Mutating a minibinder against an Oxalobacteraceae antitoxin domain protein

The target was an antitoxin Xre/MbcA/ParS-like toxin-binding domain-containing protein from Oxalobacteraceae, or possibly one domain of it.

Target sequence: MKTRASMFSGNPMDVIRTMRSGVTALIVPAMAARLNITQDLLFEALRLPKSTIKARISGSKPLSSTEQDRFYRAEKSIAKAVAVFENEESGCRWMTSEISALGNVTPLSLLDTEAGYELVLDTLGRIEYGVYA

Starting design, a 69-residue minibinder: MSEKEIKEAIEEIRKMVEKFEKMRKEGAPKKDILALKEEIDVKIIAMMAKVVDDDEKLKELLEYNKKIL

Predicted complex (target, then binder):
């Protein structure tokens, strides 16, 4: 089934607005589904205002730099976790589990800051490289 | 690391978690509880590296992690 391009019909300005809104609109539901959480929980974990994000998407407005950074960090963290655990479900489960070594929070909830993101990546690196003998 | 050694290490983690839960329930000194928690954290993360391709053992380790939250 060829569905990836189905949202790109219409006049050029509508296509551009759809691509900008559609990229965010595709990423949000896809990321929530991949993590097996609700979109509301995703917004809450990333500390993003749900109504503001939805309004930006509806009005074909770009996300703020802060909003883009948080989604980008989530994408990269999920990809790294899946790679480290060599299993989609395991990587995603780790991202949404409260982790004692991280101070009893989910890795997903740390991605609202650069320091939290670095801590998530450092922890995955420690898992990947087997800091232990 | 052999399958037997992995199984023994995970069993050691299980016993440490039982001790942690007992200490917390009985009101042992907070310093001692936190020291044990840190030791368990390190062992859990180390064992995750050894069992990355074993979803059942990884699930077990995440259950132990949950118990020491």
């Amino acid at each position: 089934m060829k569905t990836r391009a189905s949202m790109f019909s219409g006049n050029p300005m509508d296509v551009i607005r759809t691509m900008r809104s559609g990229v965010t609109a595709l990423i949000v539901p896809a990321m929530a589904a991949r993590l097996n959480i609700t979109q509301d929980l995703l917004f809450e974990a990333l500390r993003l205002p749900k109504s503001t994000i939805k309004a930006r998407i509806s009005g074909s407005k770009p996300l703020s730099s802060t909003e883009q950074d948080r989604f980008y960090r989530a994408e990269k963290s999920i990809a790294k976790a899946v790679a480290v655990f060599e299993n989609e479900e395991s990587g995603c489960r780790w991202m949404t589990s409260e982790i004692s070594a991280l101070g009893n929070v989910t890795p997903l909830s740390l991605l609202d800051t650069e320091a939290g993101y670095e801590l998530v990546l450092d922890t995955l690196g420690r898992i990947e490289y087997g800091v232990y003998a | 690391m052999s399958e037997k050694e992995i199984k023994e290490a995970i069993e050691e983690i299980r016993k440490m978690v039982e001790k942690f839960e007992k200490m917390r329930k009985e009101g042992a000194p907070k310093k001692d509880i936190l020291a044990l928690k840190e030791e368990i954290d390190v062992k859990i993360i180390a064992m995750m590296a050894k069992v990355v391709d074993d979803d059942e053992k990884l699930k077990e380790l995440l259950e132990y992690n949950k118990k020491i939250l």

The site considered here included target Val84, Phe85, Ser90, Arg93, Trp94 and Arg126 to Glu128 in helices, and Ser97 to Ala101, Asn104 and Val131 in loops. All structures and binding effects below, however plausible, were computed rather than measured. Each trial mutated the working design, meaning the best binder so far, and was compared with it.

Trial 1 changed leucine 62 to isoleucine in the binder's third helix and leucine 69 to methionine at its C-terminus. The predicted effect on binding was negative. Neither the start nor the variant could be placed reliably on the target, so no contact explained the decline. Both mutations were dropped.

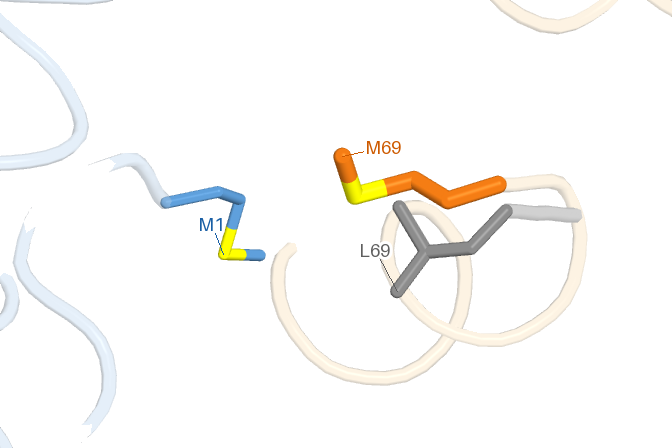
Leucine 69 to methionine near target Met1, with the old binder laid onto the new pose, the old side chain gray, the new one orange and the target blue. Here and below, any dashes link polar atoms that lie close in one sampled model; a bond that most other predictions lack is treated as absent in the text.

Trial 2 changed leucine 58 to isoleucine and isoleucine 68 to threonine, both in the third helix. The pair reduced predicted affinity and was not kept. The binding mode was still uncertain, leaving no interface to interpret.

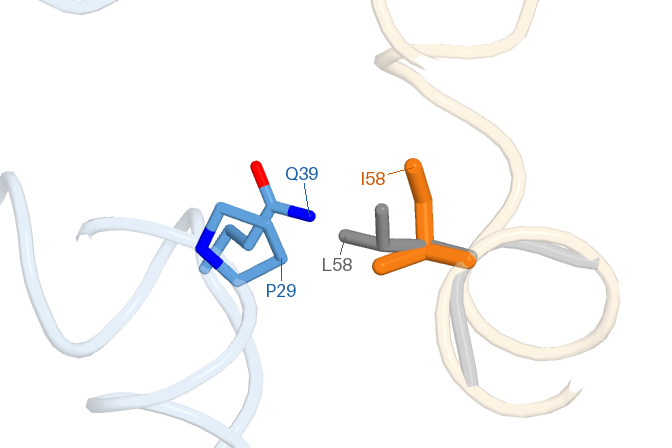
Leucine 58 to isoleucine with target Pro29 and Gln39, the old binder laid onto the new pose.

Trial 3 changed valine 52 to alanine, in the loop after the second helix, and aspartate 55 to proline, at the start of the third. These made the design bind far better in the prediction and were carried forward. A defined pose appeared, with binder Ala52 against target Phe85 and Pro55 grazing target Asn87 and Ser90. Proline often suits a helix's first turn and may have steadied this corner, but the trial did not separate the two mutations.

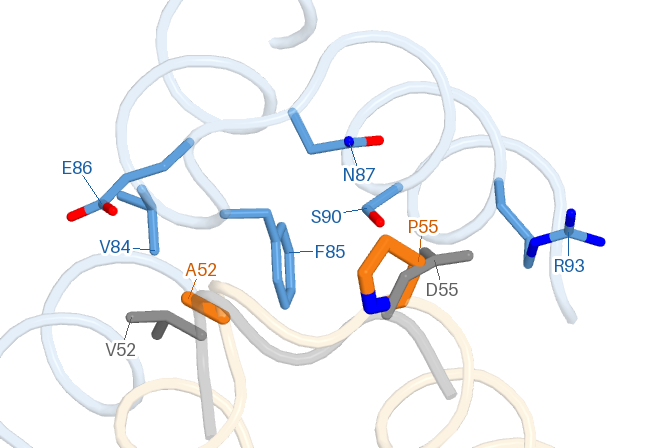
Valine 52 to alanine and aspartate 55 to proline, with target Phe85, Asn87 and Ser90.

Trial 4 changed alanine 49 to leucine in the second helix and leucine 69 to isoleucine. Bearing both, the binder was expected to bind far less strongly, and the working design stood. Ala49 had rested on target Ile127, and Leu69 on target Glu98, Ser100 and Asn104; the variant had no dependable placement. Crowding at position 49 or altered branching at 69 could have been responsible.

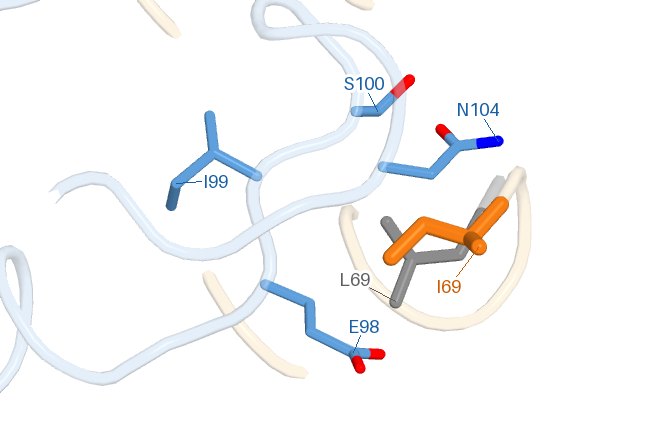
Leucine 69 to isoleucine with target Glu98, Ile99, Ser100 and Asn104.

Trial 5 paired methionine 48 to arginine, in the second helix, with leucine 69 to isoleucine. The computed effect on binding was strongly negative, and neither was kept. Met48 had lain against target Phe85, Trp94 and Ile127, a hydrophobic patch where a charge would probably be costly. The pose became uncertain, though Ile69, shared with the previous trial, was also a suspect.

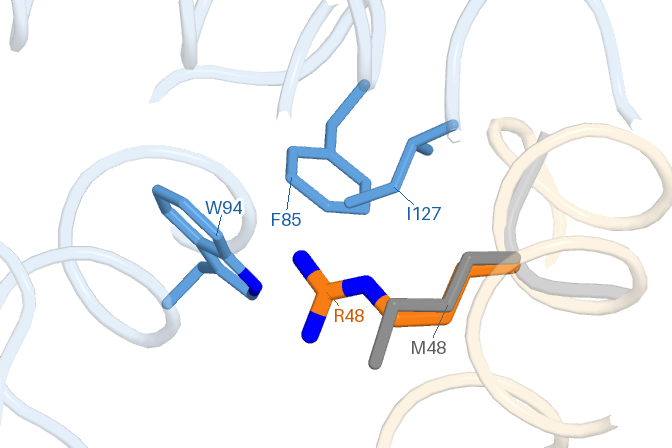
Methionine 48 to arginine, overlaid on the earlier pose, with target Phe85, Trp94 and Ile127.

Trial 6 changed lysine 37 to serine in the second helix and asparagine 65 to isoleucine in the third. The mutations sharply reduced modelled affinity and were discarded. Lys37 had hydrogen bonded to target Ser100 and Asn104, while Asn65 had bonded to the backbone of target Glu98 and Ser100 and leaned on Ile99. Serine lacks lysine's reach and isoleucine's side chain cannot hydrogen bond, so either could have cost the binder its defined pose.

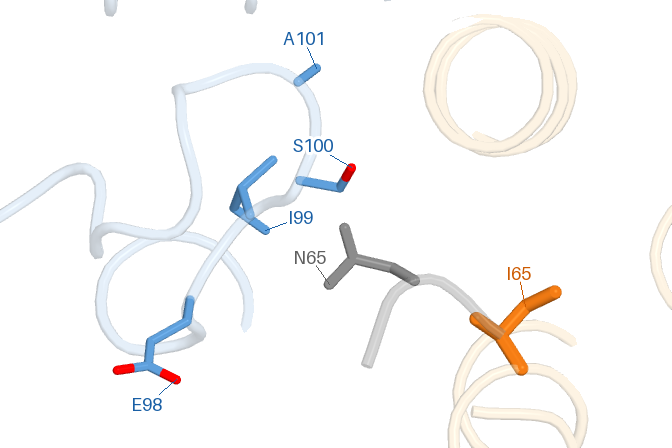
Asparagine 65 to isoleucine, overlaid on the earlier pose, with target Glu98 to Ala101.

Trial 7 changed alanine 49 to glutamate alone. It made predicted binding far worse, so alanine stayed. A methyl group against target Ile127 became a longer, charged side chain, and the binder no longer settled reliably. This hydrophobic spot seemed to prefer something small and nonpolar.

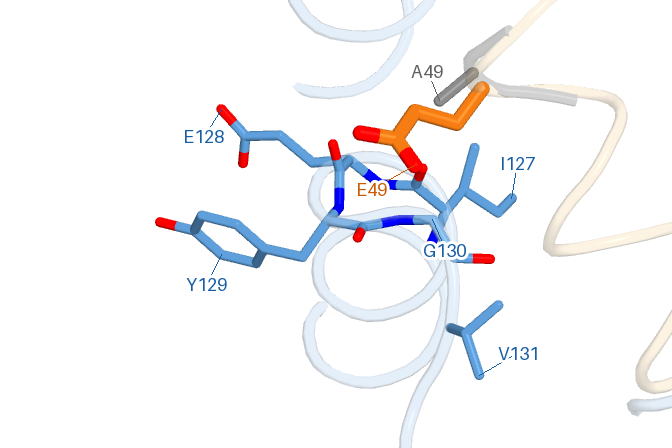
Alanine 49 to glutamate, overlaid on the earlier pose, with target Ile127 to Val131.

Trial 8 changed lysine 43 to arginine in the second helix. With this mutation, the binder was predicted to bind about as strongly as before. Neither side chain made a lasting contact with the target, and the positive charge was preserved. The working design retained lysine.

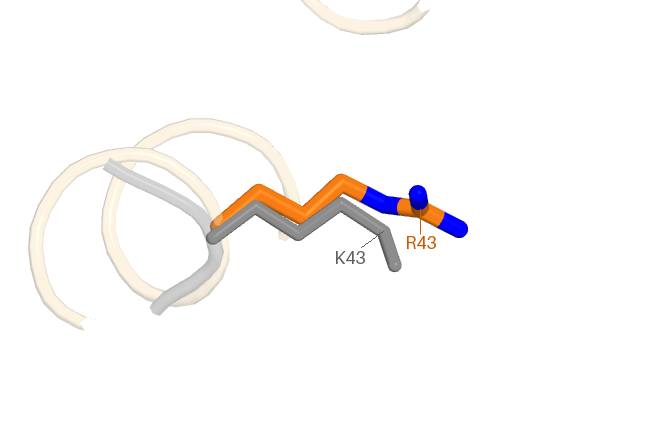
Lysine 43 to arginine, with no target residue close enough to draw.

Trial 9 changed aspartate 53 to serine in the connecting loop and leucine 62 to methionine. The predicted effect on binding was positive, and both entered the working design. Ser53 brushed target Glu86, where aspartate had made no consistent contact. Position 62 traded packing against target Arg93 for light contact with Trp94, Ser97 and Ile99. Elsewhere, binder Met48 lost contact with target Trp94, binder Leu58 left target Ser90, and binder Lys59 no longer sat near target Arg93. Since some packing was lost, the gain may have come from less repulsion between like charges, around target Glu86 or Arg93. Neither mutation could be credited alone.

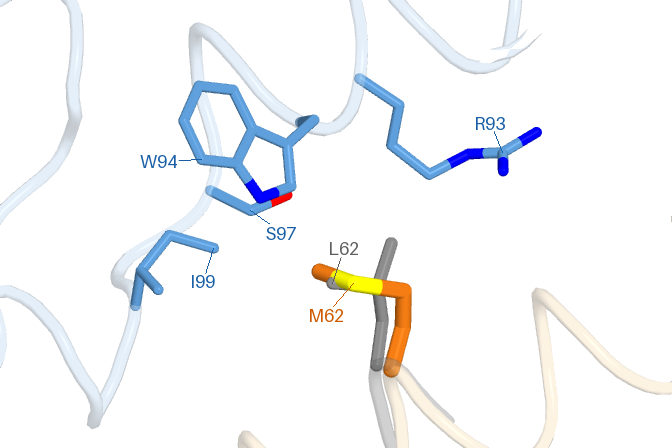
Leucine 62 to methionine with target Arg93, Trp94, Ser97 and Ile99.

Trial 10 changed valine 42 to alanine in the second helix and leucine 58 to glutamate. The pair greatly lowered computed affinity and was rejected. Leu58 had pressed against target Phe85, whose ring is a poor partner for a carboxylate. Val42 had no regular target contact, but trimming it might have loosened the binder's own fold. No trustworthy pose remained.

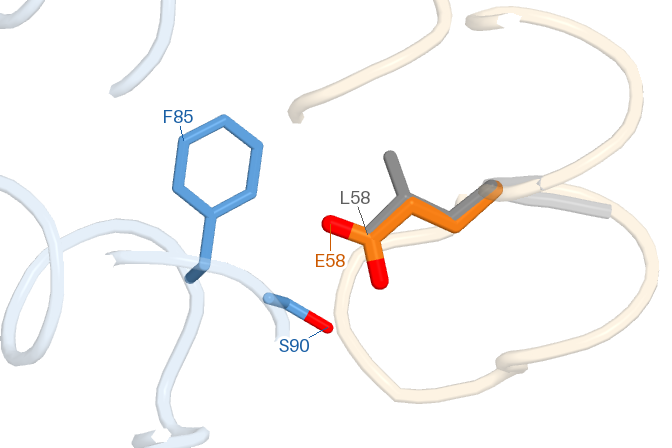
Leucine 58 to glutamate, overlaid on the earlier pose, with target Phe85 and Ser90.

Trial 11 changed aspartate 41 to asparagine and lysine 50 to isoleucine, both in the second helix. They made modelled binding far worse and were dropped. Asp41 had hydrogen bonded to target Ser100 and fitted against it and Ala101, whereas Lys50 had no persistent target partner. The loss of a clear pose might have reflected a need for the carboxylate, although an effect of Ile50 could not be excluded.

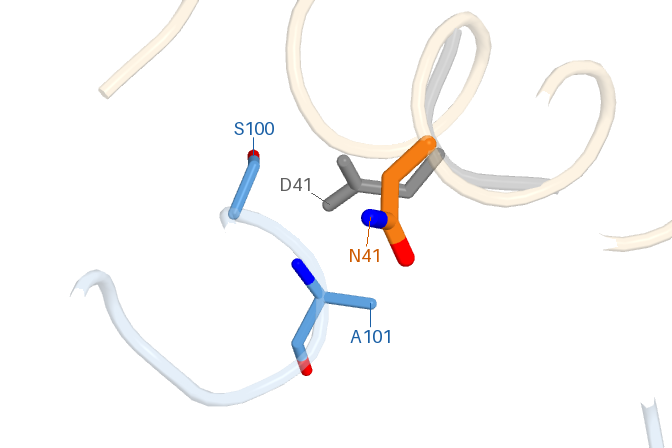
Aspartate 41 to asparagine, overlaid on the earlier pose, with target Ser100 and Ala101.

Trial 12 changed isoleucine 45 to tryptophan in the second helix and methionine 62 to isoleucine. Carrying these, the binder was expected to bind much more weakly, and neither was adopted. Ile45 had sat against target Arg126 and Ile127, and Met62 had skimmed target Trp94, Ser97 and Ile99. The variant's placement was unresolved. Tryptophan may have been too bulky, or the beta-branched isoleucine may have fitted the third helix poorly.

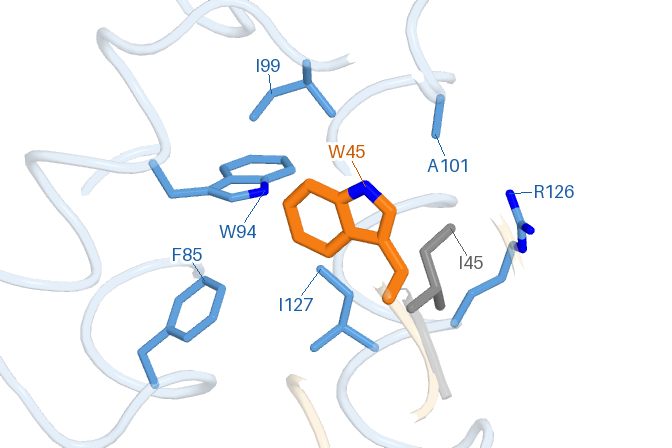
Isoleucine 45 to tryptophan, overlaid on the earlier pose, with target Trp94, Arg126 and Ile127.

Trial 13 repeated alanine 49 to glutamate on the updated working design. The predicted effect was again strongly negative, and alanine remained. Ala49 had only lightly touched target Ile127 and Glu128, yet replacing it left the pose in doubt. Crowding and repulsion from target Glu128 were both plausible causes.

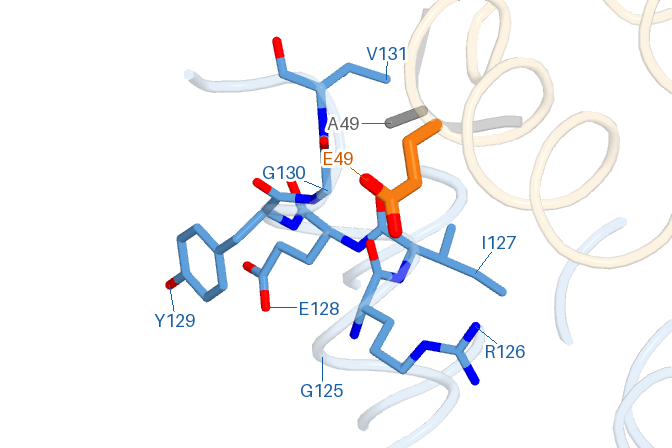
Alanine 49 to glutamate, overlaid on the earlier pose, with target Gly125 to Val131.

Trial 14 changed alanine 52 to valine and leucine 69 to tryptophan. The mutations cut predicted affinity steeply and were set aside. Ala52 had met target Phe85, and Leu69 had nestled against target Glu98, Ser100 and Asn104. Both replacements added bulk at a contact, and the binder could no longer be placed with confidence.

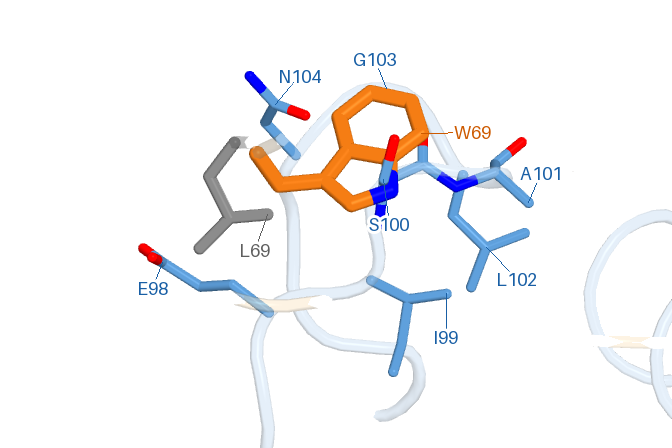
Leucine 69 to tryptophan, overlaid on the earlier pose, with target Glu98 to Asn104.

Trial 15 changed aspartate 41 to leucine and methionine 48 to glutamine. They made computed binding far worse, leaving the working design unchanged. Leucine could not supply the hydrogen bond to target Ser100, and glutamine put a polar amide where methionine had covered target Phe85 and Ile127. Either mismatch could have explained why no clear pose emerged.

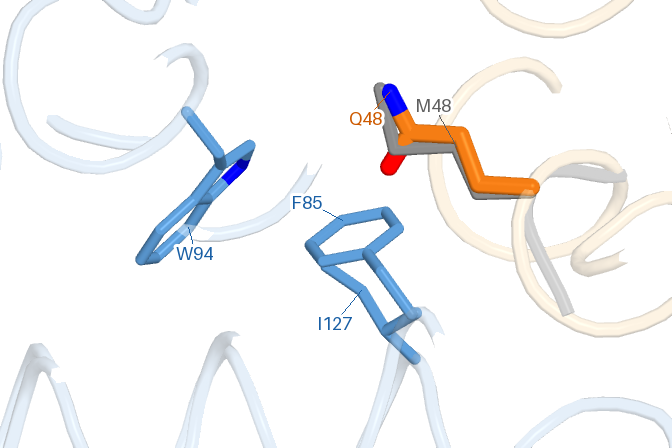
Methionine 48 to glutamine, overlaid on the earlier pose, with target Phe85, Trp94 and Ile127.

Trial 16 changed alanine 52 to glutamate. Bearing this mutation, the binder was predicted to bind far less strongly, so it was not kept. The alanine contact with target Phe85 gave way to an uncertain placement. A negative charge probably suited neither that ring nor the neighbouring target Glu86.

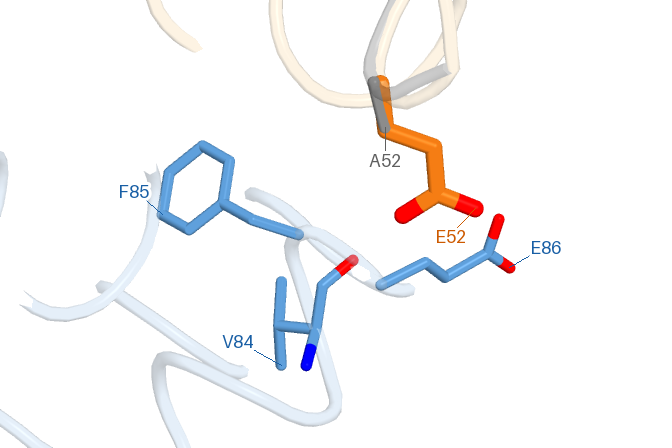
Alanine 52 to glutamate, overlaid on the earlier pose, with target Val84, Phe85 and Glu86.

Trial 17 changed alanine 52 to valine alone. The modelled effect on binding was roughly neutral, and the working design kept alanine. Valine made glancing contacts with target Val84, Phe85 and Glu86 in place of alanine's packing on Phe85. This tolerance pointed to Trp69 as the likelier problem in trial 14. It also suggested that Pro55 had mattered more in trial 3, although the background had since changed.

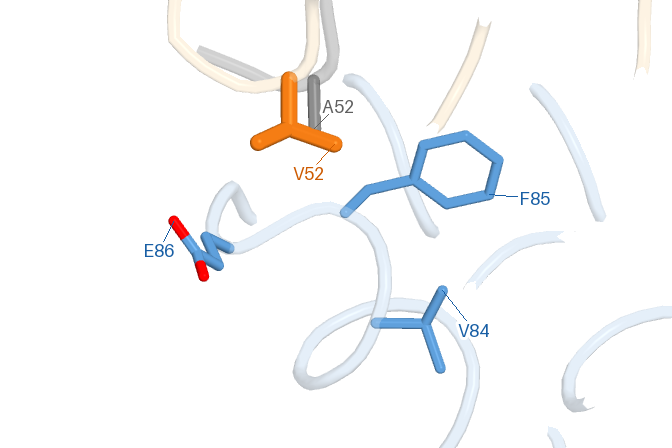
Alanine 52 to valine with target Val84, Phe85 and Glu86.

Trial 18 changed leucine 58 to tryptophan. The mutation enhanced predicted affinity and was kept. Leucine had reached only target Phe85, whereas tryptophan lay against Phe85, Ser90 and Arg93, and binder Ala49 regained its packing on target Ile127. The broad indole ring, a good partner for aromatic and arginine side chains, probably covered this surface more fully.

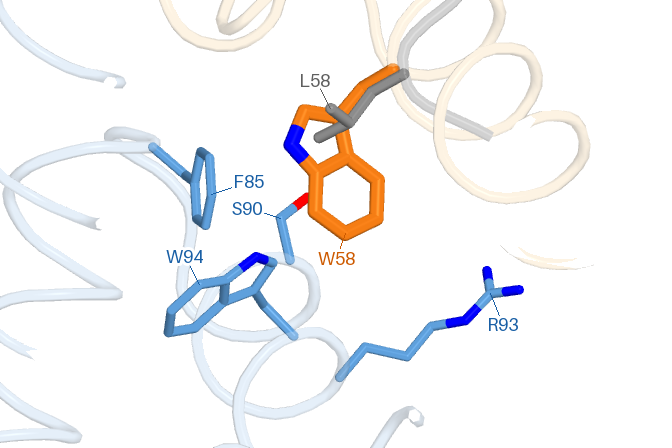
Leucine 58 to tryptophan with target Phe85, Ser90, Arg93 and Trp94.

That variant was the best overall, predicted to bind far better than the start and with a confidently modelled interface. It carried valine 52 to alanine, aspartate 53 to serine, aspartate 55 to proline, leucine 58 to tryptophan and leucine 62 to methionine.

Final sequence: MSEKEIKEAIEEIRKMVEKFEKMRKEGAPKKDILALKEEIDVKIIAMMAKVASDPEKWKELMEYNKKIL

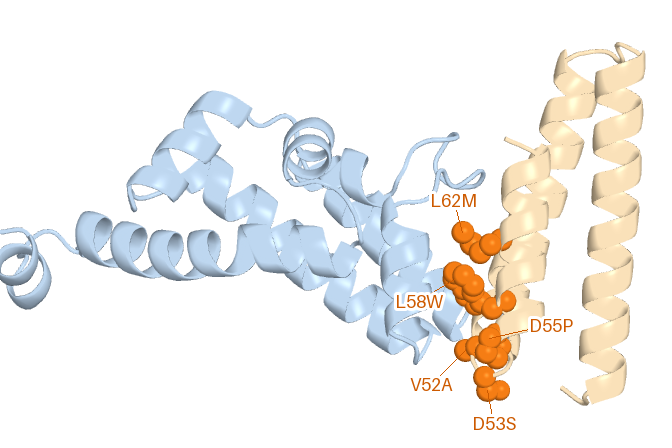
The final complex, with the target pale blue, the binder pale orange and side chains that differ from the start as orange spheres.

The predictions favored a nonpolar binder face over target Phe85, Trp94 and Ile127. It used medium hydrophobic side chains at Ile45, Met48 and Met62, a small one at Ala49, alanine or valine at 52, and a large aromatic at Trp58. Along the target loop from Glu98 to Asn104, they favored hydrogen bonds from binder Lys37, Asp41 and Asn65, with aliphatic Ile68 and Leu69 packed alongside. Binder Ser53 and Pro55, each replacing an aspartate, accompanied gains at the edge of the site. The clearest thing to avoid was glutamate at binder position 49 or 52. Paired mutations argued more tentatively against polar or charged side chains at 48 and 58, added bulk at 45, 49 and 69, and replacing the residues that hydrogen bonded around target Ser100.